Redesigning a nanobody against a Thermodesulfatator protein

The target is the putative Se/S carrier protein-like domain-containing protein from Thermodesulfatator, possibly a single domain of it.

Target sequence: MKVILLFPSIHYVLKAEKILKKEGVNLDLVPVPKEISSDCGMALEIKKDDLPLALKTLASKNLKPSSCQEKTPQGYQEVIL

Starting nanobody, numbered sequentially along the chain: QVQLQESGGGLVQAGGSLRLSCVASGRTSYLDVNVWFRQAPGKERKFVAAILGGDTFYAESVKGRFTISRDNAKNTVHLQMNSLKPEDTAVYYCHSENEEKDEKYWGKGTQVTVSS

Modelled complex:
């Protein structure tokens, strides 16, 4: 199960990627899916099981995704942060 | 409106080099973020490299082999691709954003094919 983390800009996406890679979180940088409205065109994809660690790690650097979306068989569904 | 045009793709043997260019034309302000993505056949489009405010970022699979750079005078972004491997075969897309105006631009892509 995968989730995507949305941020207000590509600058924040790239900052978050660097922080999470340093913590050992496996991730991909991907275009925001066309089904999702977002302020920028790139997002950060991780396993759902890594979400608690990812959020804790980002928070320690004063960084918070603007939204988190889970890919389901029916499309994308917002995960309450 | 901004238009992005990629060039420099082609067929190359493994171990070879290519230099991709992405030229921005039209009303060109605030395109401070430039990204290369690539899409292999049957795969999703994935990040390759980005340049933002003088800082550069690379996918792990291309670190040490690819170099992104920007020529602001010519509104051009380059991707120097060295030590090419067959797994680098993909259509390479240039992407740029104007974050203030919520404008996102994509080029049409340029094919890179690396033969063994």
């Amino acid at each position: 199960m995968k989730v995507i983390l949305l941020f207000p800009s590509i600058h924040y996406v790239l900052k978050a990627e660097k922080i999470l890679k340093k913590e050992g979180v496996n991730l991909d940088l991907v275009p925001v899916p066309k089904e999702i409205s977002s302020d920028c065109g790139m997002a950060l994809e991780i396993k759902k099981d890594d979400l608690p660690l990812a959020l804790k790690t980002l928070a320690s650097k004063n960084l918070k995704p603007s939204s988190c979306q889970e890919k389901t068989p029916q499309g994308y569904q917002e995960v309450i942060l | 409106q901004v238009q992005l045009q990629e060039s420099g793709g082609g067929l190359v043997q493994a171990g070879g080099s290519l230099r991709l260019s992405c030229v921005a034309s039209g009303r060109t302000s605030y395109l401070d973020v430039n990204v290369w993505f690539r899409q292999a056949p049957g795969k999703e489009r994935k990040f390759v490299a980005a340049i933002l405010g003088g800082d550069t970022f690379y996918a792990e699979s291309v670190k040490g082999r690819f170099t992104i750079s920007r020529d602001n005078a010519k509104n051009t972004v380059h991707l120097q691709m060295n030590s090419l491997k067959p797994e680098d075969t993909a259509v390479y897309y240039c992407h740029s954003e104007n974050e203030e105006k919520d404008e996102k631009y994509w080029g049409k892509g340029t094919q890179v094919t690396v033969s063994s």

All structures and binding outcomes here are computed, and none has been tested by experiment.

Q: Does predicted binding rise when the starting binder receives V33→F and K104→R?

A: No, it falls. Originally, V33 in CDR1 rests against target I10, while K104 in CDR3 touches target C40 and hydrogen bonds to the S38 backbone. Both replacements are larger and might crowd these sites, but the complex cannot be modelled reliably. The starting binder remains the working design.

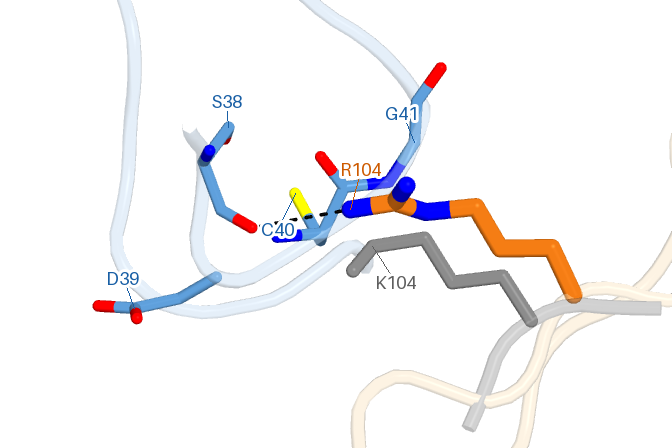
K104→R near target S38, D39, C40 and G41, with the old side chain gray, the new one orange and target residues blue. These views use one predicted model apiece and draw its polar contacts as dashes; the description keeps to bonds found in a majority of the models.

Q: Weaker or stronger in prediction: the binder with L52→Q, H95→S and E97→T?

A: Weaker. L52 in CDR2 lies against target H11. In CDR3, H95 grazes target I10 and G41, and E97 contacts I10 and C40 and hydrogen bonds to the G41 backbone. Shortening both CDR3 residues may put them out of reach, though no dependable pose emerges to show it. The replacements are dropped.

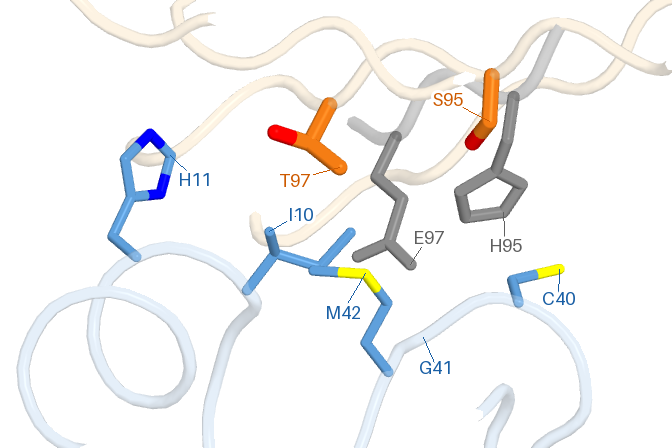
E97→T and H95→S near target I10, H11, C40, G41 and M42.

Q: Would you expect E97→K and K104→F to help the binder engage the target?

A: No, they should hinder it greatly. The first reverses a charge beside the target's G41 backbone, and the second removes the amine that bonds to its S38 backbone. The binder's placement becomes too uncertain to read new contacts, and neither replacement is kept.

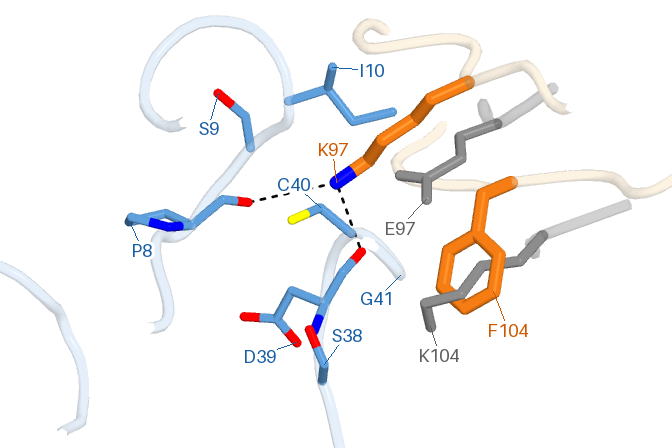
E97→K and K104→F near target S9, I10 and the S38 to G41 loop.

Q: Is the version with Y58→F, E99→Q and D102→T predicted to be a better binder than the working design?

A: Yes, by a wide margin. In CDR3, E99 touched target S9 and bonded to the I10 backbone. Q99 instead makes a backbone hydrogen bond with S9, lies against H11 and Y12, and hydrogen bonds to Y12. T102 gives up D102's faint contact with target S38 and D39, and CDR2 position 58 has no steady contact either way.

The pose shifts, and binder D32 gains a hydrogen bond to target H11, while binder E97 and K104 lose their bonds to the target's G41 and S38. An amide that both donates and accepts hydrogen bonds may suit position 99, but the replacements share the credit. This becomes the working design.

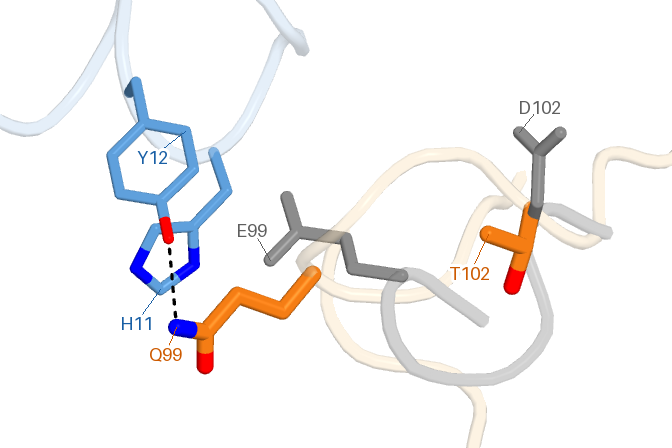
E99→Q and D102→T with target H11 and Y12, the old binder laid onto the new pose.

Q: What do L52→Y and F57→L do to predicted binding?

A: They weaken it sharply. In CDR2, Y52 keeps the leucine's contacts with target H11 and L14. L57 still touches target E17 and reaches L29, but leaves L14, suggesting that it covers the helix less well than a ring. Binder D32 also loses its bond to target H11. The working design stands.

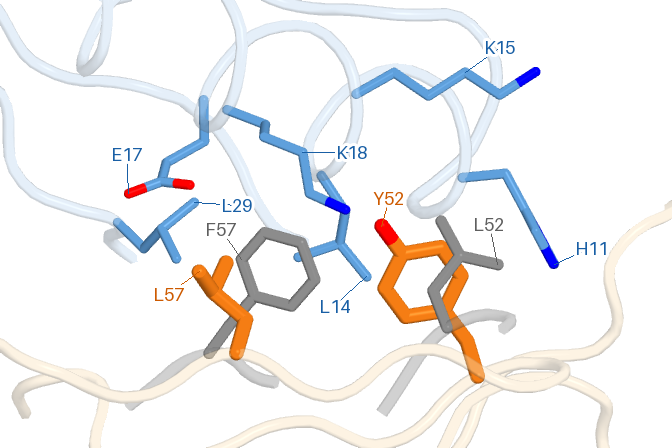
F57→L and L52→Y near target H11, L14, E17, K18 and L29.

Q: Is the modelled binder improved by D55→E and F57→L?

A: It appears not; binding worsens greatly. E55 in CDR2 preserves the salt bridge to target K18, though it no longer nestles against that lysine. L57 again trades target L14 for L29, and binder E100 loses its hold on target Y12. The recurring leucine is a suspect, and both replacements are discarded.

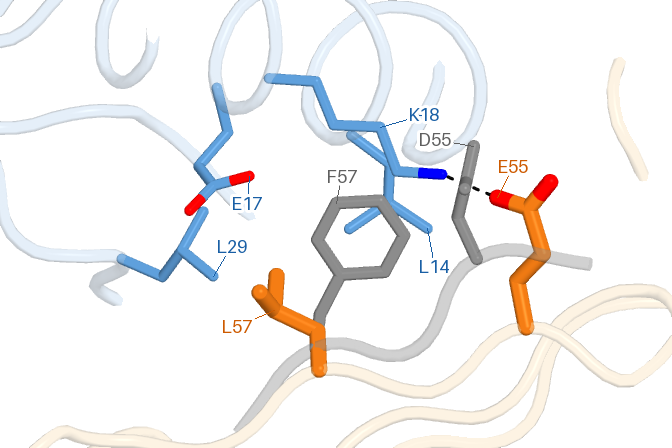
F57→L and D55→E near target L14, E17, K18 and L29.

Q: Determine whether predicted binding rises after V33→P and K104→F.

A: Yes, it rises. P33 stays against target I10, as valine did. K104 had a salt bridge with target D39 in the working design, whereas F104 spreads across S9, D39 and C40. The pose shifts, bringing binder V35 onto target M42 and breaking binder D32's bond to H11.

A flat ring may suit these target loops, so F104's earlier poor showing could reflect its partner E97→K or the different background. Both replacements enter the working design.

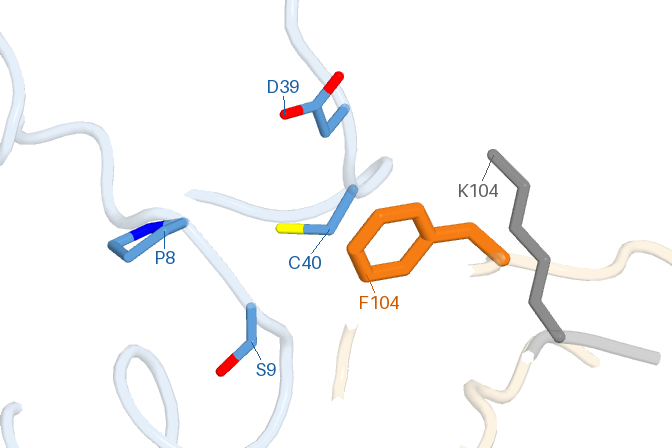
K104→F beside target P8, S9, D39 and C40.

Q: Weaker or stronger, as computed: the binder with L31→S and F57→W?

A: Neither. CDR1 position 31 makes no lasting contact before or after. W57 keeps target L14, E17 and K18, lets go of L29, and adds hydrogen bonds to E17 and the L14 backbone. These gains and losses may cancel, and the working design is unchanged.

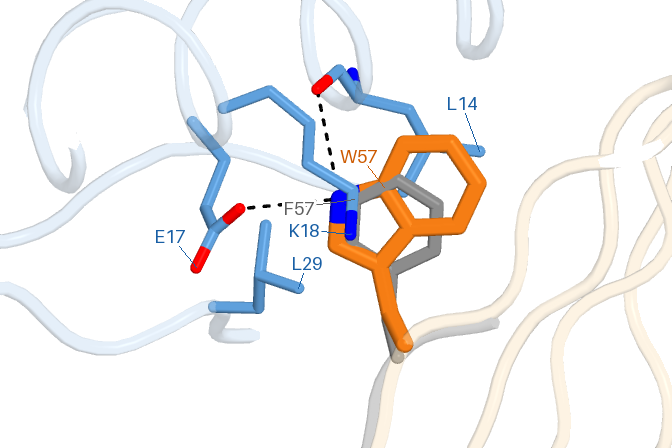
F57→W beside target L14, E17, K18 and L29.

Q: Would you expect A50→I, E97→G and K101→S to help engagement?

A: No, they should hinder it badly. A50 in CDR2 sat against target L14, but the bulkier I50 only brushes I10 and M42. In CDR3, E97 was bonding to the backbone of target I10 and H11, and K101 lay along S9, H11 and Y12. Neither G97 nor S101 holds a contact, and the pose moves. Losing this grip on the start of the helix is a plausible cause, and nothing is kept.

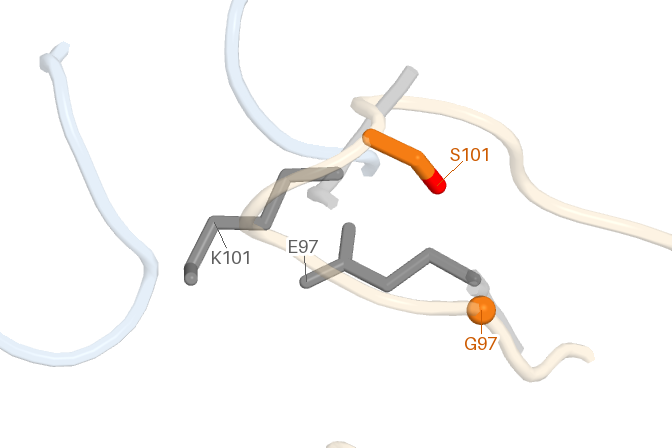
E97→G and K101→S, with the old binder laid onto the new pose and no target residue near enough to draw.

Q: Do V35→P and L52→F give a better predicted binder than the working design?

A: No, they are on par. P35 in CDR1 retains target M42 and adds I10, while F52 retains L14 and adds H11. Both sites seem to tolerate these nonpolar alternatives, but the extra contacts bring no clear gain, so the working design stays.

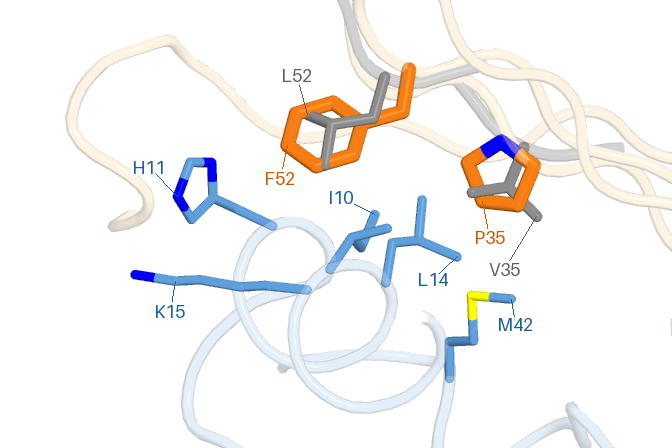
L52→F and V35→P near target I10, H11, L14 and M42.

Q: What do D55→I and H95→W do to modelled binding?

A: They weaken it greatly. I55 cannot form the salt bridge to target K18. W95 still touches target I10 and G41 and reaches M42, but lacks the histidine's hydrogen bond to the G41 backbone. Binder E97 also loses its bonds to the target's I10 and H11 backbone, perhaps displaced by the larger ring nearby. Both replacements are set aside.

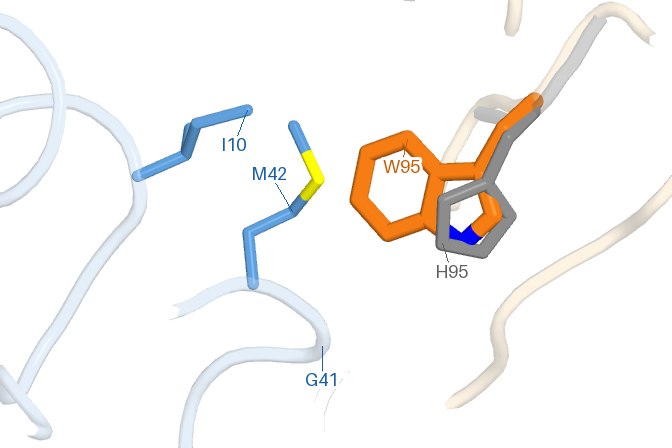
H95→W near target I10, G41 and M42, with the old binder laid onto the new pose.

Q: Is the binder predicted to improve with F57→L and E97→K?

A: It appears not; binding worsens markedly. L57 touches target L14 and L29 but gives up E17 and K18. In a shifted pose, K97 leaves the start of the target helix and bonds to the D39 backbone. Free backbone NH groups at a helix's start attract a carboxylate, which may explain why glutamate suits this spot better than lysine. The working design holds.

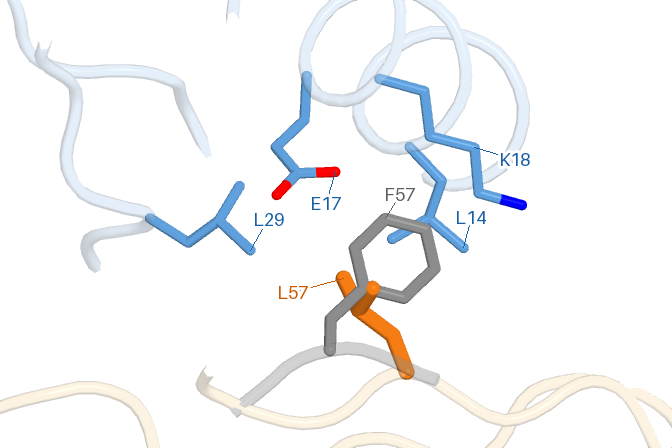
F57→L beside target L14, E17, K18 and L29.

Q: Does computed binding rise after P33→M and F57→Y?

A: No, it falls steeply. M33 touches target I10 just as proline does. Y57 keeps only target L14, losing E17, K18 and L29, and binder D55's salt bridge to K18 disappears. The added hydroxyl may fit poorly here, although methionine could also contribute. Neither is adopted.

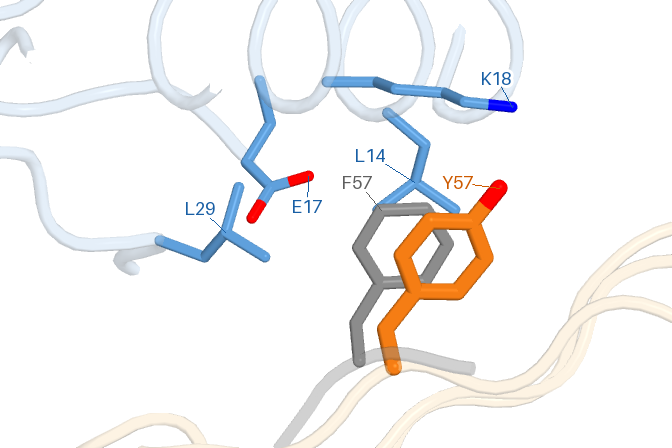
F57→Y near target L14, E17, K18 and L29.

Q: Weaker or stronger in the model: the binder with V35→A and L52→Y?

A: Much weaker. A35 loses target M42 and scarcely reaches I10, suggesting that alanine is too small. Y52 touches target H11 and L14, as the tolerated F52 did, so those contacts do not reveal whether its hydroxyl does harm. Binder A50 also slips off target L14. The design is passed over.

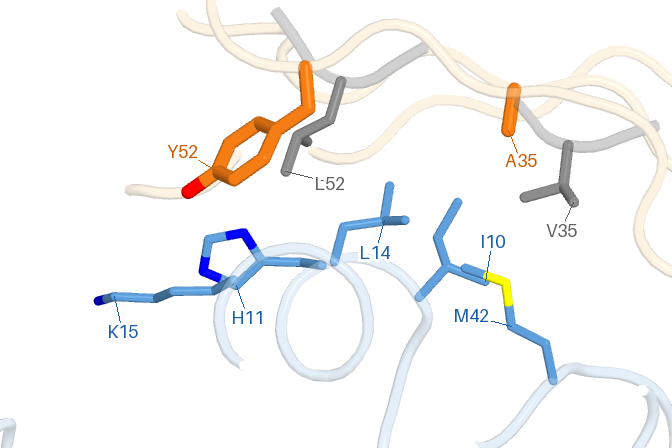
L52→Y and V35→A near target I10, H11, L14 and M42.

Q: Would you expect N34→A and F57→W to help the binder engage?

A: Yes, they should help. W57 again hydrogen bonds to target E17 and the L14 backbone, this time keeping all of the phenylalanine's contacts, including L29. Binder L52 reaches target K15, and binder T56 gains a backbone hydrogen bond with K18 as D55's salt bridge is lost.

CDR1 position 34 has no steady contact before or after. Since W57 brought no gain alongside L31→S, the surrounding residues seem to matter, perhaps through loop shape. Both replacements join the working design.

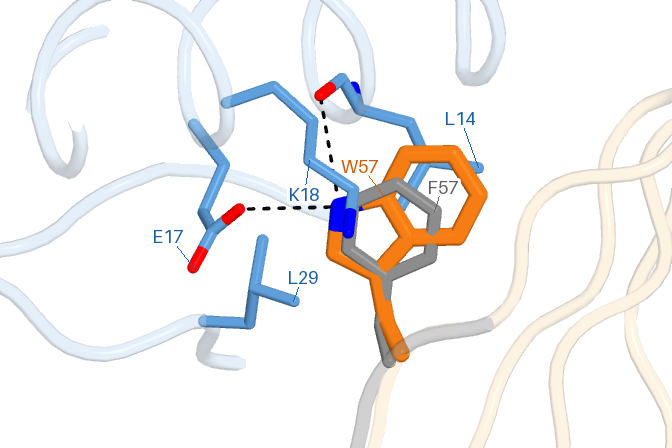
F57→W against target L14, E17, K18 and L29.

Q: Is the version with A50→K, W57→Y and H95→T expected to outdo the working design?

A: No, it is a far poorer predicted binder. It places a long, charged side chain where A50 meets target L14, removes the indole lying along the target helix, and replaces the histidine bonded to the target's G41 backbone. Any of these could matter, and no trustworthy pose is available to separate them. They are not carried forward.

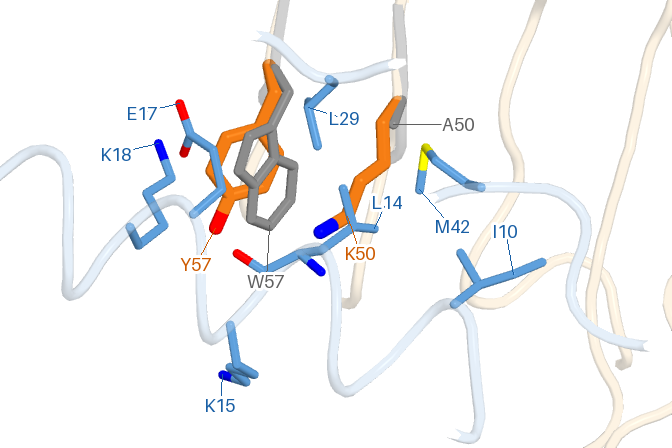
W57→Y and A50→K near target I10, L14, E17, K18 and L29, with the variant laid onto the earlier design's pose.

The best design overall carries V33→P, N34→A, F57→W, Y58→F, E99→Q, D102→T and K104→F. Its interface is modelled with confidence, and it is predicted to bind far better than the starting nanobody.

Final sequence: QVQLQESGGGLVQAGGSLRLSCVASGRTSYLDPAVWFRQAPGKERKFVAAILGGDTWFAESVKGRFTISRDNAKNTVHLQMNSLKPEDTAVYYCHSENQEKTEFYWGKGTQVTVSS

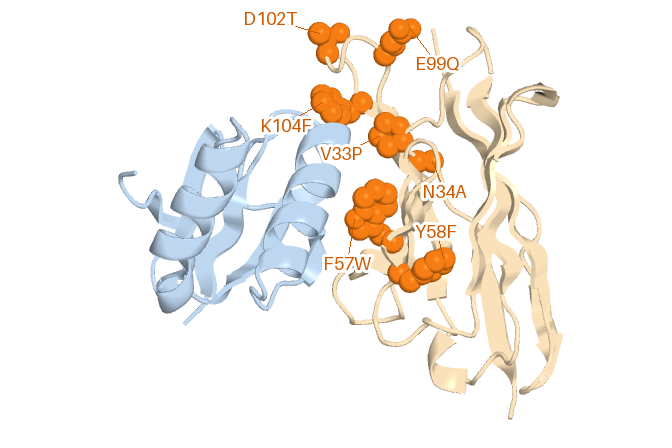
The whole final complex, with the target pale blue, the binder pale orange and side chains that differ from the start as orange spheres.

For this target, the predictions favor nonpolar cover over I10 and L14 in the helix and L29, P31 and M42 in the strands. The binder supplies it with compact P33, V35 and A50, leucine or phenylalanine at 52, and framework F37 and F47. Binder position 57 appears to want phenylalanine or, in the right setting, tryptophan, which can both cover the helix and hydrogen bond to it.

In CDR3, the predictions favor E97 at the backbone of target I10 and H11, H95 at the G41 backbone, K101 along S9 and H11, and F104 across S9, I10, D39 and C40. Salt bridges to target D39 and K18 seem dispensable, since each is lost in an improved design.

The choices to avoid are replacing binder H95 or E97, large residues at 33 or 50, alanine at 35, glutamine or tyrosine at 52, and leucine or tyrosine at 57. Each appears only in designs predicted to bind less well, though always alongside other replacements, so its individual cost remains uncertain.